Biochemist: The target is a peptidyl-prolyl cis-trans isomerase from Bacillaceae, possibly just one domain of it. Where does our 68-residue minibinder sit?

Target sequence: MIIQIKGNVTYPITLDPTVWIFDDRKIKWEDAFSVGYESEVEEDEVTEHNNRIRPPVHNSVTKQNKKDVLNHSYVMPIIEFLGHAEVSNDAKEAILESDTTSTTITLDQLEQSLLLFAVDGSVVKDQGPAHLYFDDGSNREHPIKGIKKIHIQ

Starting binder: DEELLYRFLDYVEDMYGEEAARRFREAYRMYEEGYSEEEFYNFFVSRDPEEGAWVFRLFIAFIRYLRQ

Folding the sequences together gives this model.
């Protein structure tokens, strides 16, 4: 249940959504479409560091919320992984490939993409492992499903 | 901890099927008895080397989450 990022990149990478349920970079679905809007400036969200902006009691909050992790739906920002691939400066597009379809989007759209990987404590059951949403909500009614490969060009 | 395990077994079953969930539950009992990471790896891959390696990674992530 993997997604490959390859093509016009220095380092091809493989995404493994199965462990994202325990990744602190995940975003609750109800918060997903505000990621690019308002809150990043307010909270000093430093994108290069995990857990560095949390108050000293963030481990206590994590302990109190451990059972709650399976009560929410979550997305993972794909930008968290694109830096590791070192996409070439001349790249312009991404081809999103499933078993049956191929969808071309701009690199800017890819960089703003969120991957829904968990629904109310369950995996994504219809054309998993993840559904791709743009963070502006423009495809919210029709997310891109079943993605196996992301080809940068 | 056991309440979270019980609910997470449904997640494992949805991802890898009923047999993987049963093995995940058995591995948790082994964790309570103090087994090592190497023993968990061997336990998971002994039946299915490819799927077992994926389930092993998920199990280790789960245990680390519990210890936070």
């Amino acid at each position: 249940m993997i997604i490959q990022i390859k093509g016009n990149v220095t380092y091809p990478i493989t995404l493994d959504p199965t462990v994202w349920i325990f990744d602190d970079r995940k975003i609750k679905w109800e918060d997903a479409f505000s990621v690019g809007y308002e809150s990043e400036v307010e909270e000093d969200e430093v994108t290069e560091h995990n857990n560095r902006i949390r108050p000293p009691v963030h481990n206590s909050v994590t302990k109190q919320n451990k059972k709650d992790v399976l009560n929410h739906s979550y997305v993972m920002p794909i930008i968290e992984f694109l830096g590791h691939a070192e996409v070439s400066n001349d790249a312009k597009e991404a081809i999103l490939e499933s078993d049956t379809t191929s969808t071309t989007i701009t690199l800017d759209q890819l960089e703003q993409s969120l991957l829904l990987f968990a629904v109310d404590g369950s995996v994504v059951k219809d054309q998993g492992p993840a559904h791709l949403y743009f963070d502006d909500g423009s495809n919210r009614e029709h997310p891109i499903k079943g993605i196996k490969k992301i080809h940068i060009q | 901890d056991e309440e979270l395990l019980y609910r997470f077994l449904d997640y494992v079953e949805d991802m890898y099927g009923e047999e993987a969930a049963r093995r995940f539950r058995e591995a948790y009992r082994m964790y309570e008895e103090g087994y090592s990471e190497e023993e968990f790896y061997n336990f998971f891959v002994s039946r299915d080397p490819e799927e077992g390696a994926w389930v092993f990674r998920l199990f280790i992530a789960f245990i680390r989450y519990l210890r936070q």

Structural biologist: The binder's first and fourth helices cover two helical stretches of the target, around T18 to F22 and K66 to L70, and loops carrying I2, D16 and G121 to K125. Every structure and effect here comes from a prediction model, with nothing measured.

Biochemist: The first round is R57N, in helix 4, where the arginine only grazes the target's V19. What happens?

Structural biologist: It ranks about the same, so R57 stays. Asparagine also just brushes V19, suggesting a peripheral position.

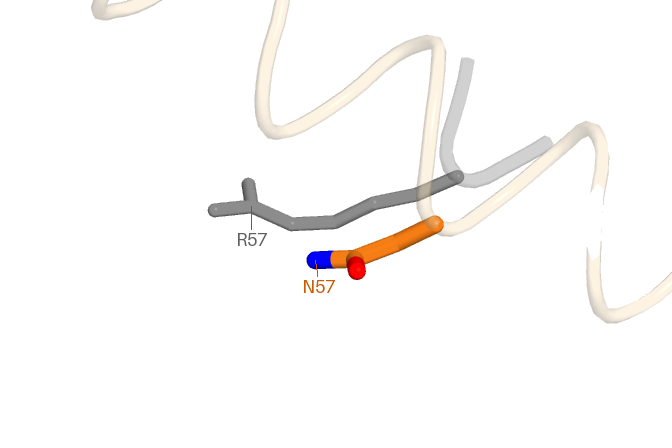
R57N, with no target residue near enough to draw; in close-ups, old side chains are gray, new ones orange and target residues blue. Only one of the repeated predictions is pictured each time, with dashes for its possible hydrogen bonds; only those that persist from model to model count as bonds in the text.

Biochemist: What about W54R, also in helix 4? The tryptophan lies against the target's I2 and D16.

Structural biologist: That ranks better and becomes the parent sequence. Arginine keeps the I2 contact, while binder M15 leaves target M1. A positive charge may suit the surroundings of acidic D16, though no salt bridge appears in this model.

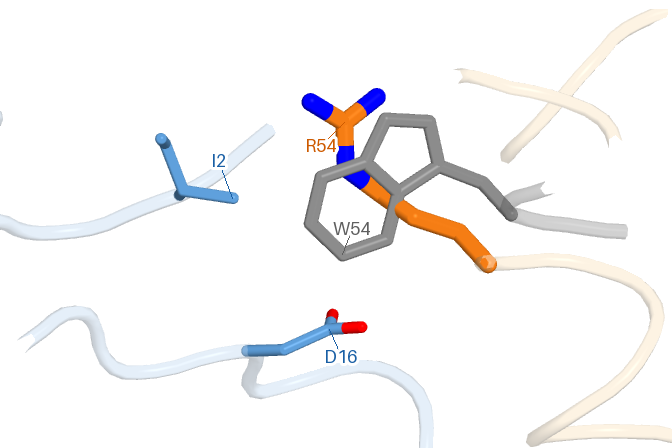
W54R with target I2 and D16.

Biochemist: Next is D1N/Y16F. The binder's D1 has no steady contact, and its Y16, in helix 1, touches and hydrogen-bonds to target T18.

Structural biologist: The pair ranks far better, and both are carried forward. N1 skims target K67, and F16 still rests on T18. Binder R54 now forms a salt bridge with target D16 and a hydrogen bond to T18, although binder L58 leaves target V19. Removing the hydroxyl may free T18 for the arginine, but neither replacement can be credited alone.

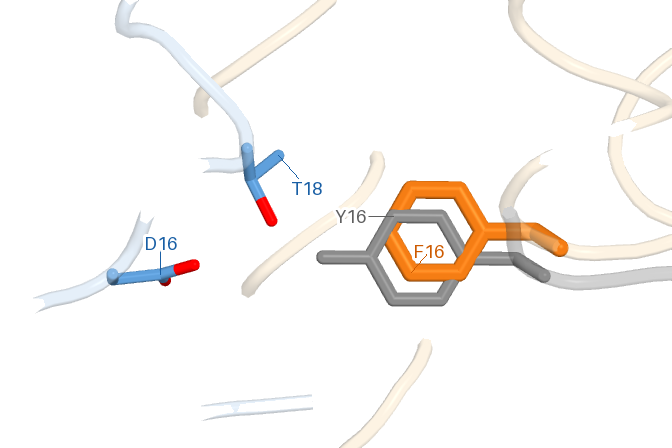
Y16F with target D16 and T18.

Biochemist: And Y11P/F62Y? Y11, in helix 1, covers the target's I21 and G121 to V123, while F62, in helix 4, meets its F22.

Structural biologist: This ranks far worse. Y62 still meets F22, but P11 hardly reaches the loop and misses I21. Proline probably costs both packing and helix stability, though the added hydroxyl at 62 could contribute.

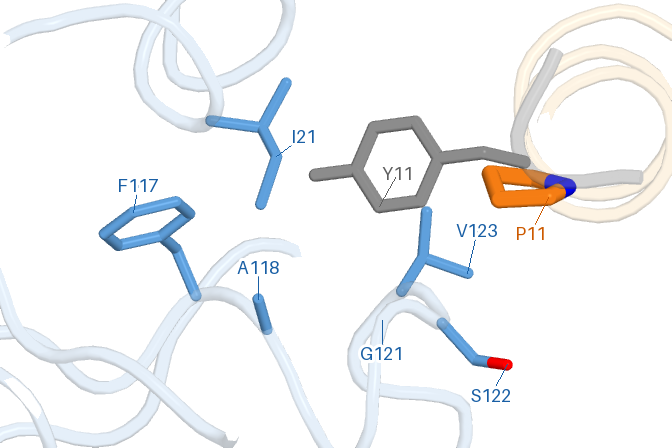
Y11P with target I21, F117, A118 and G121 to V123.

Biochemist: How does Y65W fare? This helix 4 tyrosine lies against target F22, K66 and V69, hydrogen-bonding to K66 through both backbone and side chain.

Structural biologist: Worse than the parent sequence. Tryptophan retains the packing and the backbone's bond, and binder Y11 gains target L70. The side-chain bond to the K66 backbone disappears, so the tyrosine hydroxyl probably matters.

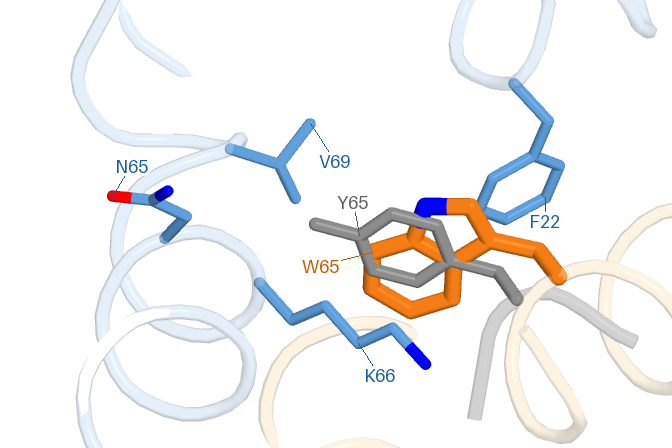
Y65W with target F22, N65, K66 and V69.

Biochemist: Then A61E/Y65F, changing that tyrosine along with the nearby alanine that touches target F22?

Structural biologist: Together they rank far worse. F65 packs like tyrosine but lacks its hydroxyl bond, and E61 puts a charge against the target's nonpolar V19 and F22. Either could hurt. Binder R57 also trades a salt bridge with target D16 for contact with V19.

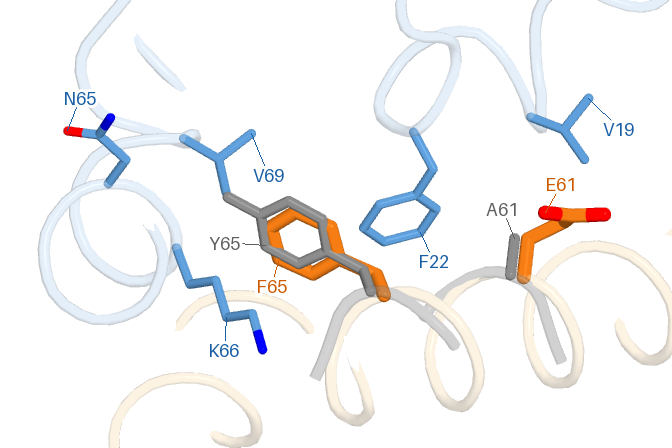
A61E/Y65F with target V19, F22, N65, K66 and V69.

Biochemist: In helix 1, D14 touches target V123 and forms a salt bridge with K125. What does D14Y do?

Structural biologist: It ranks far worse. The ring lies against both residues, and binder Y11 loses target G121. Packing apparently cannot substitute for the charge pair.

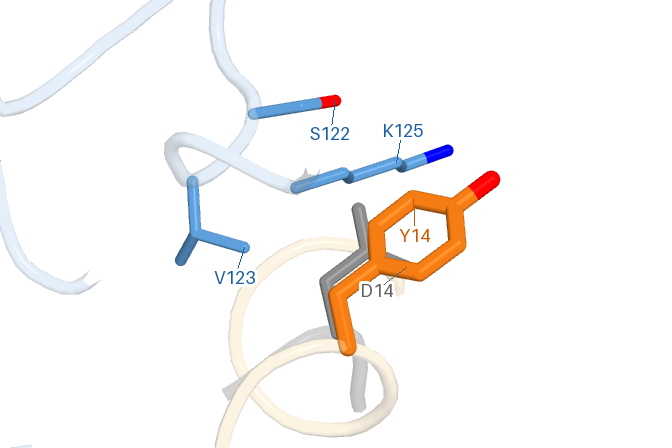
D14Y with target S122, V123 and K125.

Biochemist: What of Y11W/F16Y? Y11 sits on target I21 and the G121 to V123 loop, and F16 on T18.

Structural biologist: The result ranks far worse, despite added contacts. W11 reaches target F117 and A118 and bonds to the T18 backbone, while Y16 bonds to target D16. However, binder R54 and R57 lose their salt bridges to D16, and R54 its bond to T18. The restored hydroxyl may compete with the arginines, or tryptophan may be too bulky.

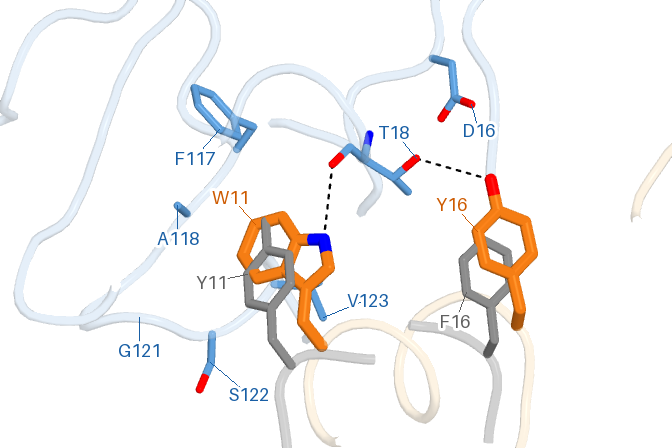
Y11W/F16Y with target D16, T18, F117, A118 and G121 to V123.

Biochemist: And D14M, at the aspartate that touches target V123 and pairs with K125?

Structural biologist: Methionine ranks worse, contacting only K125. Two different uncharged side chains both lose ground, which points to the salt bridge.

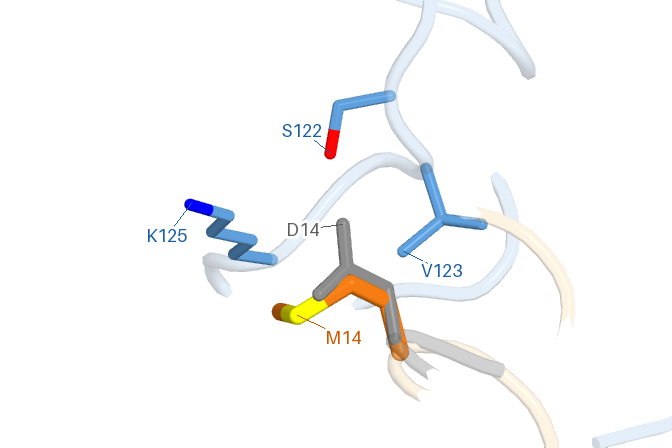
D14M with target S122, V123 and K125.

Biochemist: How about Y11H alone, at the ring spanning target I21 and that loop?

Structural biologist: It ranks far worse. Histidine hydrogen-bonds to target S122 and the G121 backbone and touches L70, but gives up I21 and V123. Binder R54 and L58 also lose their hold on T18. New polar bonds seem a poor exchange for covering nonpolar side chains.

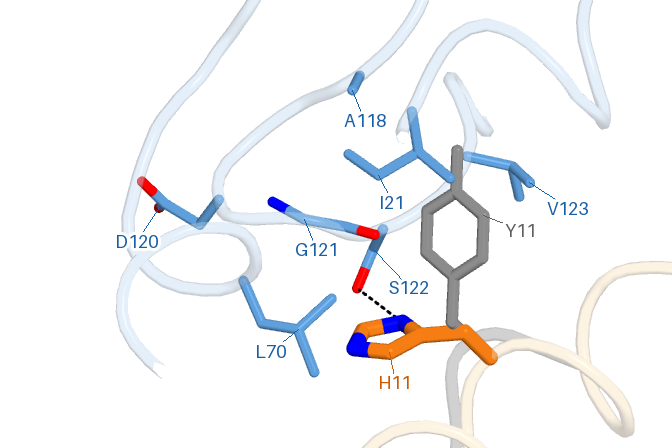
Y11H with target I21, L70, A118 and D120 to V123.

Biochemist: The next round is L58P, in helix 4, where leucine rests on target T18 and F22.

Structural biologist: The ranking is essentially unchanged, and leucine stays. Proline contacts T18 and V19, binder F16 gains target M1, and R54 loses its bonds to D16 and T18. The contacts don't explain this tolerance for a helix breaker, and they caution against calling those arginine bonds essential.

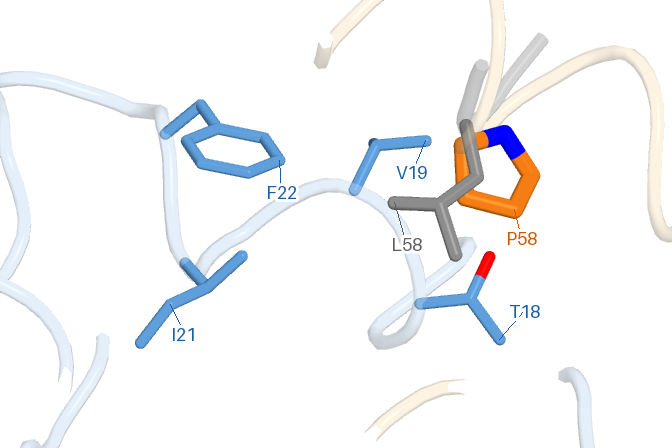
L58P with target T18, V19, I21 and F22.

Biochemist: What about M15Y/Y65L? M15, in helix 1, touches target T18 and V123, and Y65 holds F22, K66 and V69.

Structural biologist: That ranks far worse, and the model cannot place the binder with confidence, so any new contacts are unreliable. Crowding at 15 and losing the ring and hydroxyl at 65 are both plausible causes.

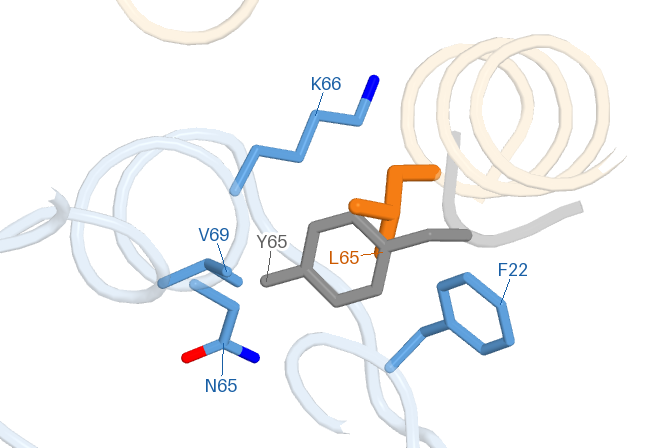
Y65L with target F22, N65, K66 and V69.

Biochemist: And M15A, at the same methionine beside target T18 and V123?

Structural biologist: This ranks better and joins the parent sequence. Alanine makes only glancing contact with either. Binder Y11 leaves G121, settles against T18 and hydrogen-bonds to its backbone, while R54 loses its T18 bond. Binder D14 shifts its packing from V123 to K125. The smaller residue seems to make room for the tyrosine.

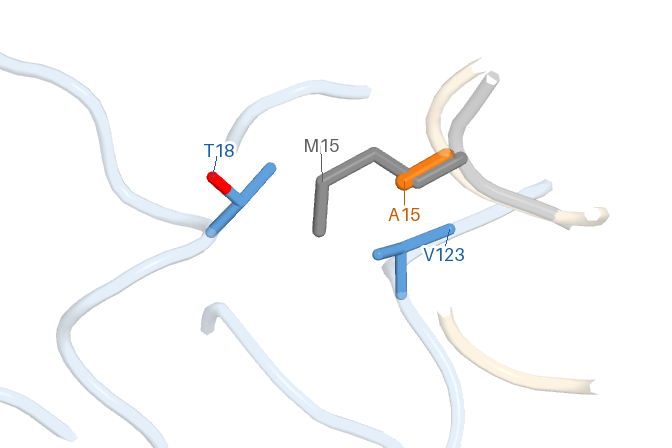
M15A with target T18 and V123.

Biochemist: Early in helix 1, L4 lies against target K66, K67 and L70. How does L4F compare?

Structural biologist: It ranks level, so L4 remains. The ring keeps K67 and L70 and exchanges K66 for V69, apparently an equivalent nonpolar fit.

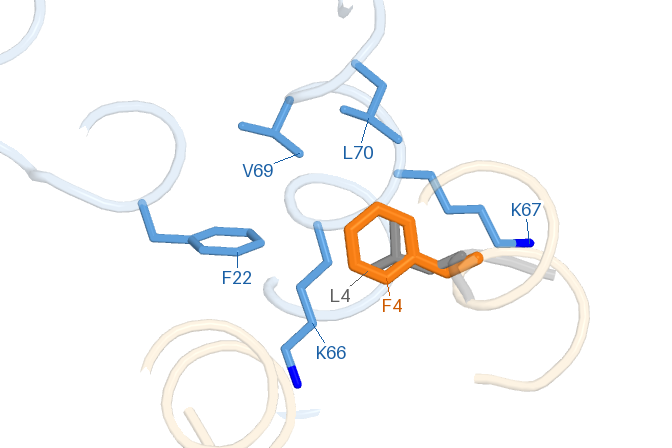
L4F with target F22, K66, K67, V69 and L70.

Biochemist: Then L4G/Q68E, changing that leucine and the binder's terminal glutamine, whose backbone bonds to target K66?

Structural biologist: The combination ranks far worse. E68 keeps the bond, but G4 has no steady contact, and binder E3 loses its salt bridge to target K67. Stripping the side chain from position 4 is the likelier cause, though the new charge at 68 isn't ruled out.

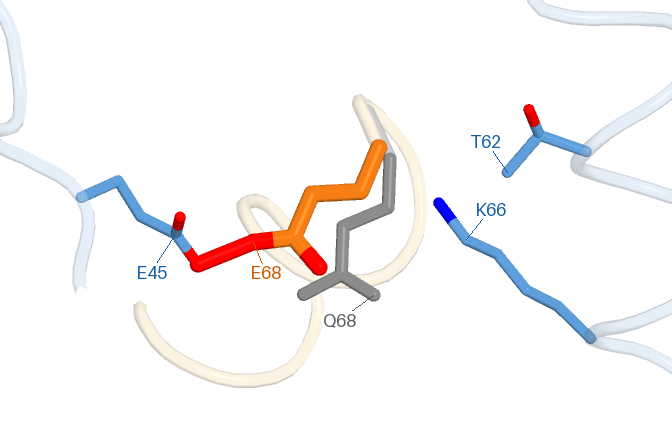
Q68E with target E45, T62 and K66, the old binder laid onto the new pose.

Biochemist: The binder's L66, in helix 4, also bonds to target K66 through its backbone. What does L66M do?

Structural biologist: It ranks no differently and isn't kept. The bond persists, as expected when the side chain takes no part in it.

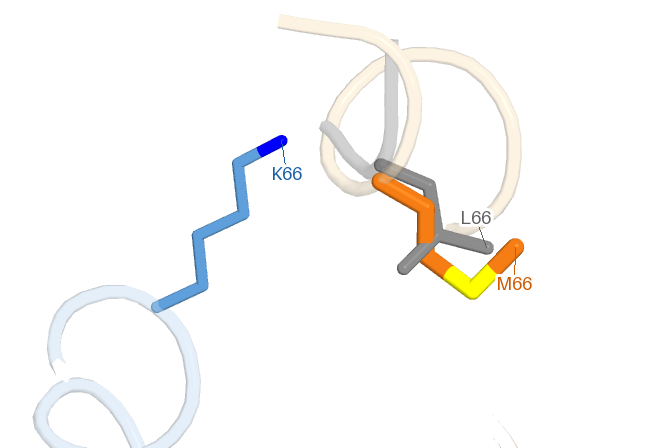
L66M with target K66.

Biochemist: And R54W/F62M? R54 now touches target M1 and I2, bonds to the M1 backbone and pairs with D16. F62 meets target F22.

Structural biologist: Far worse than the parent sequence. W54 lies on target I2, T14 and D16 without either polar bond. M62 still touches F22, while binder F8 moves off I21 and gains V69. This fits the earlier preference for arginine, although losing the ring at 62 may also count.

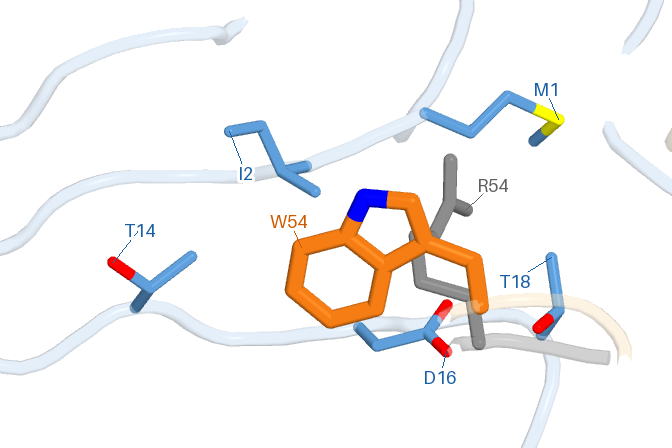
R54W with target M1, I2, T14, D16 and T18.

Biochemist: What about L58Y, with the leucine now on target V19 and F22?

Structural biologist: It ranks far worse. Tyrosine spreads onto T18 and I21 as well, but binder Y11 loses T18, and binder R7 switches its backbone partner from target L70 to K67. The large ring probably crowds its neighbours, which the compact proline would not.

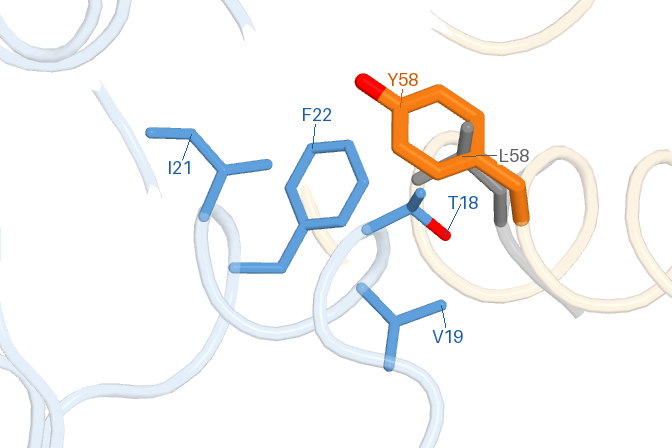
L58Y with target T18, V19, I21 and F22.

Biochemist: And L4M, at the leucine against target K66, K67 and L70?

Structural biologist: The ranking holds steady, and leucine is retained. Methionine touches the same residues, so sizeable nonpolar side chains seem interchangeable here.

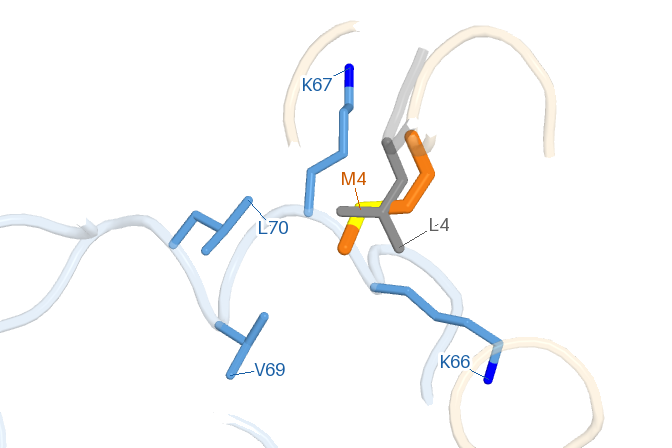
L4M with target K66, K67, V69 and L70.

Biochemist: Which design is best overall?

Structural biologist: The one carrying D1N/M15A/Y16F/W54R. It ranks far better than the start, with a confidently predicted interface.

Final binder: NEELLYRFLDYVEDAFGEEAARRFREAYRMYEEGYSEEEFYNFFVSRDPEEGARVFRLFIAFIRYLRQ

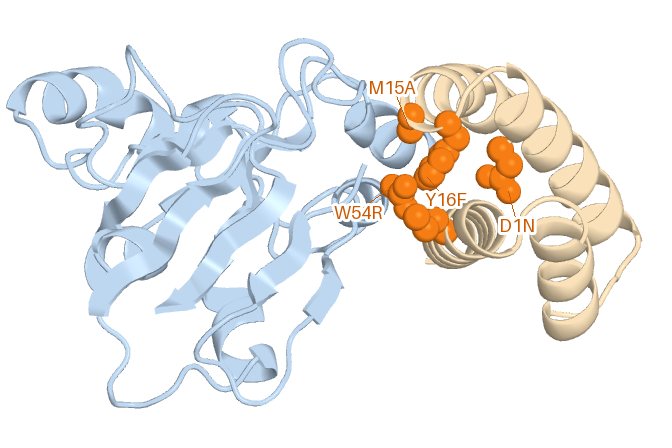
The final complex, with the target pale blue, the binder pale orange and side chains that differ from the start as orange spheres.

Biochemist: So what does this target want from a binder?

Structural biologist: The predictions favor nonpolar cover for target V19, I21, F22 and L70, supplied by binder L4, F8, L58, A61 and F62, though F8 is never varied and A61 and F62 change only in pairs. Position 4 takes leucine, methionine or phenylalanine. Tyrosine is preferred at 11, reaching target T18, I21 and V123, and at 65, bonding to the K66 backbone. Around that core, they favor aspartate at 14 facing target K125 and arginine at 54 near target D16. Binder E3 and R7 add polar contacts at target K67 to N71, also untested.

A small residue is favored at 15, and probably phenylalanine at 16, while 57 and 66 tolerate the replacements tried. The models argue against uncharged residues at 14, a bulky ring at 58, and giving up either interface tyrosine, even for a residue that makes more contacts.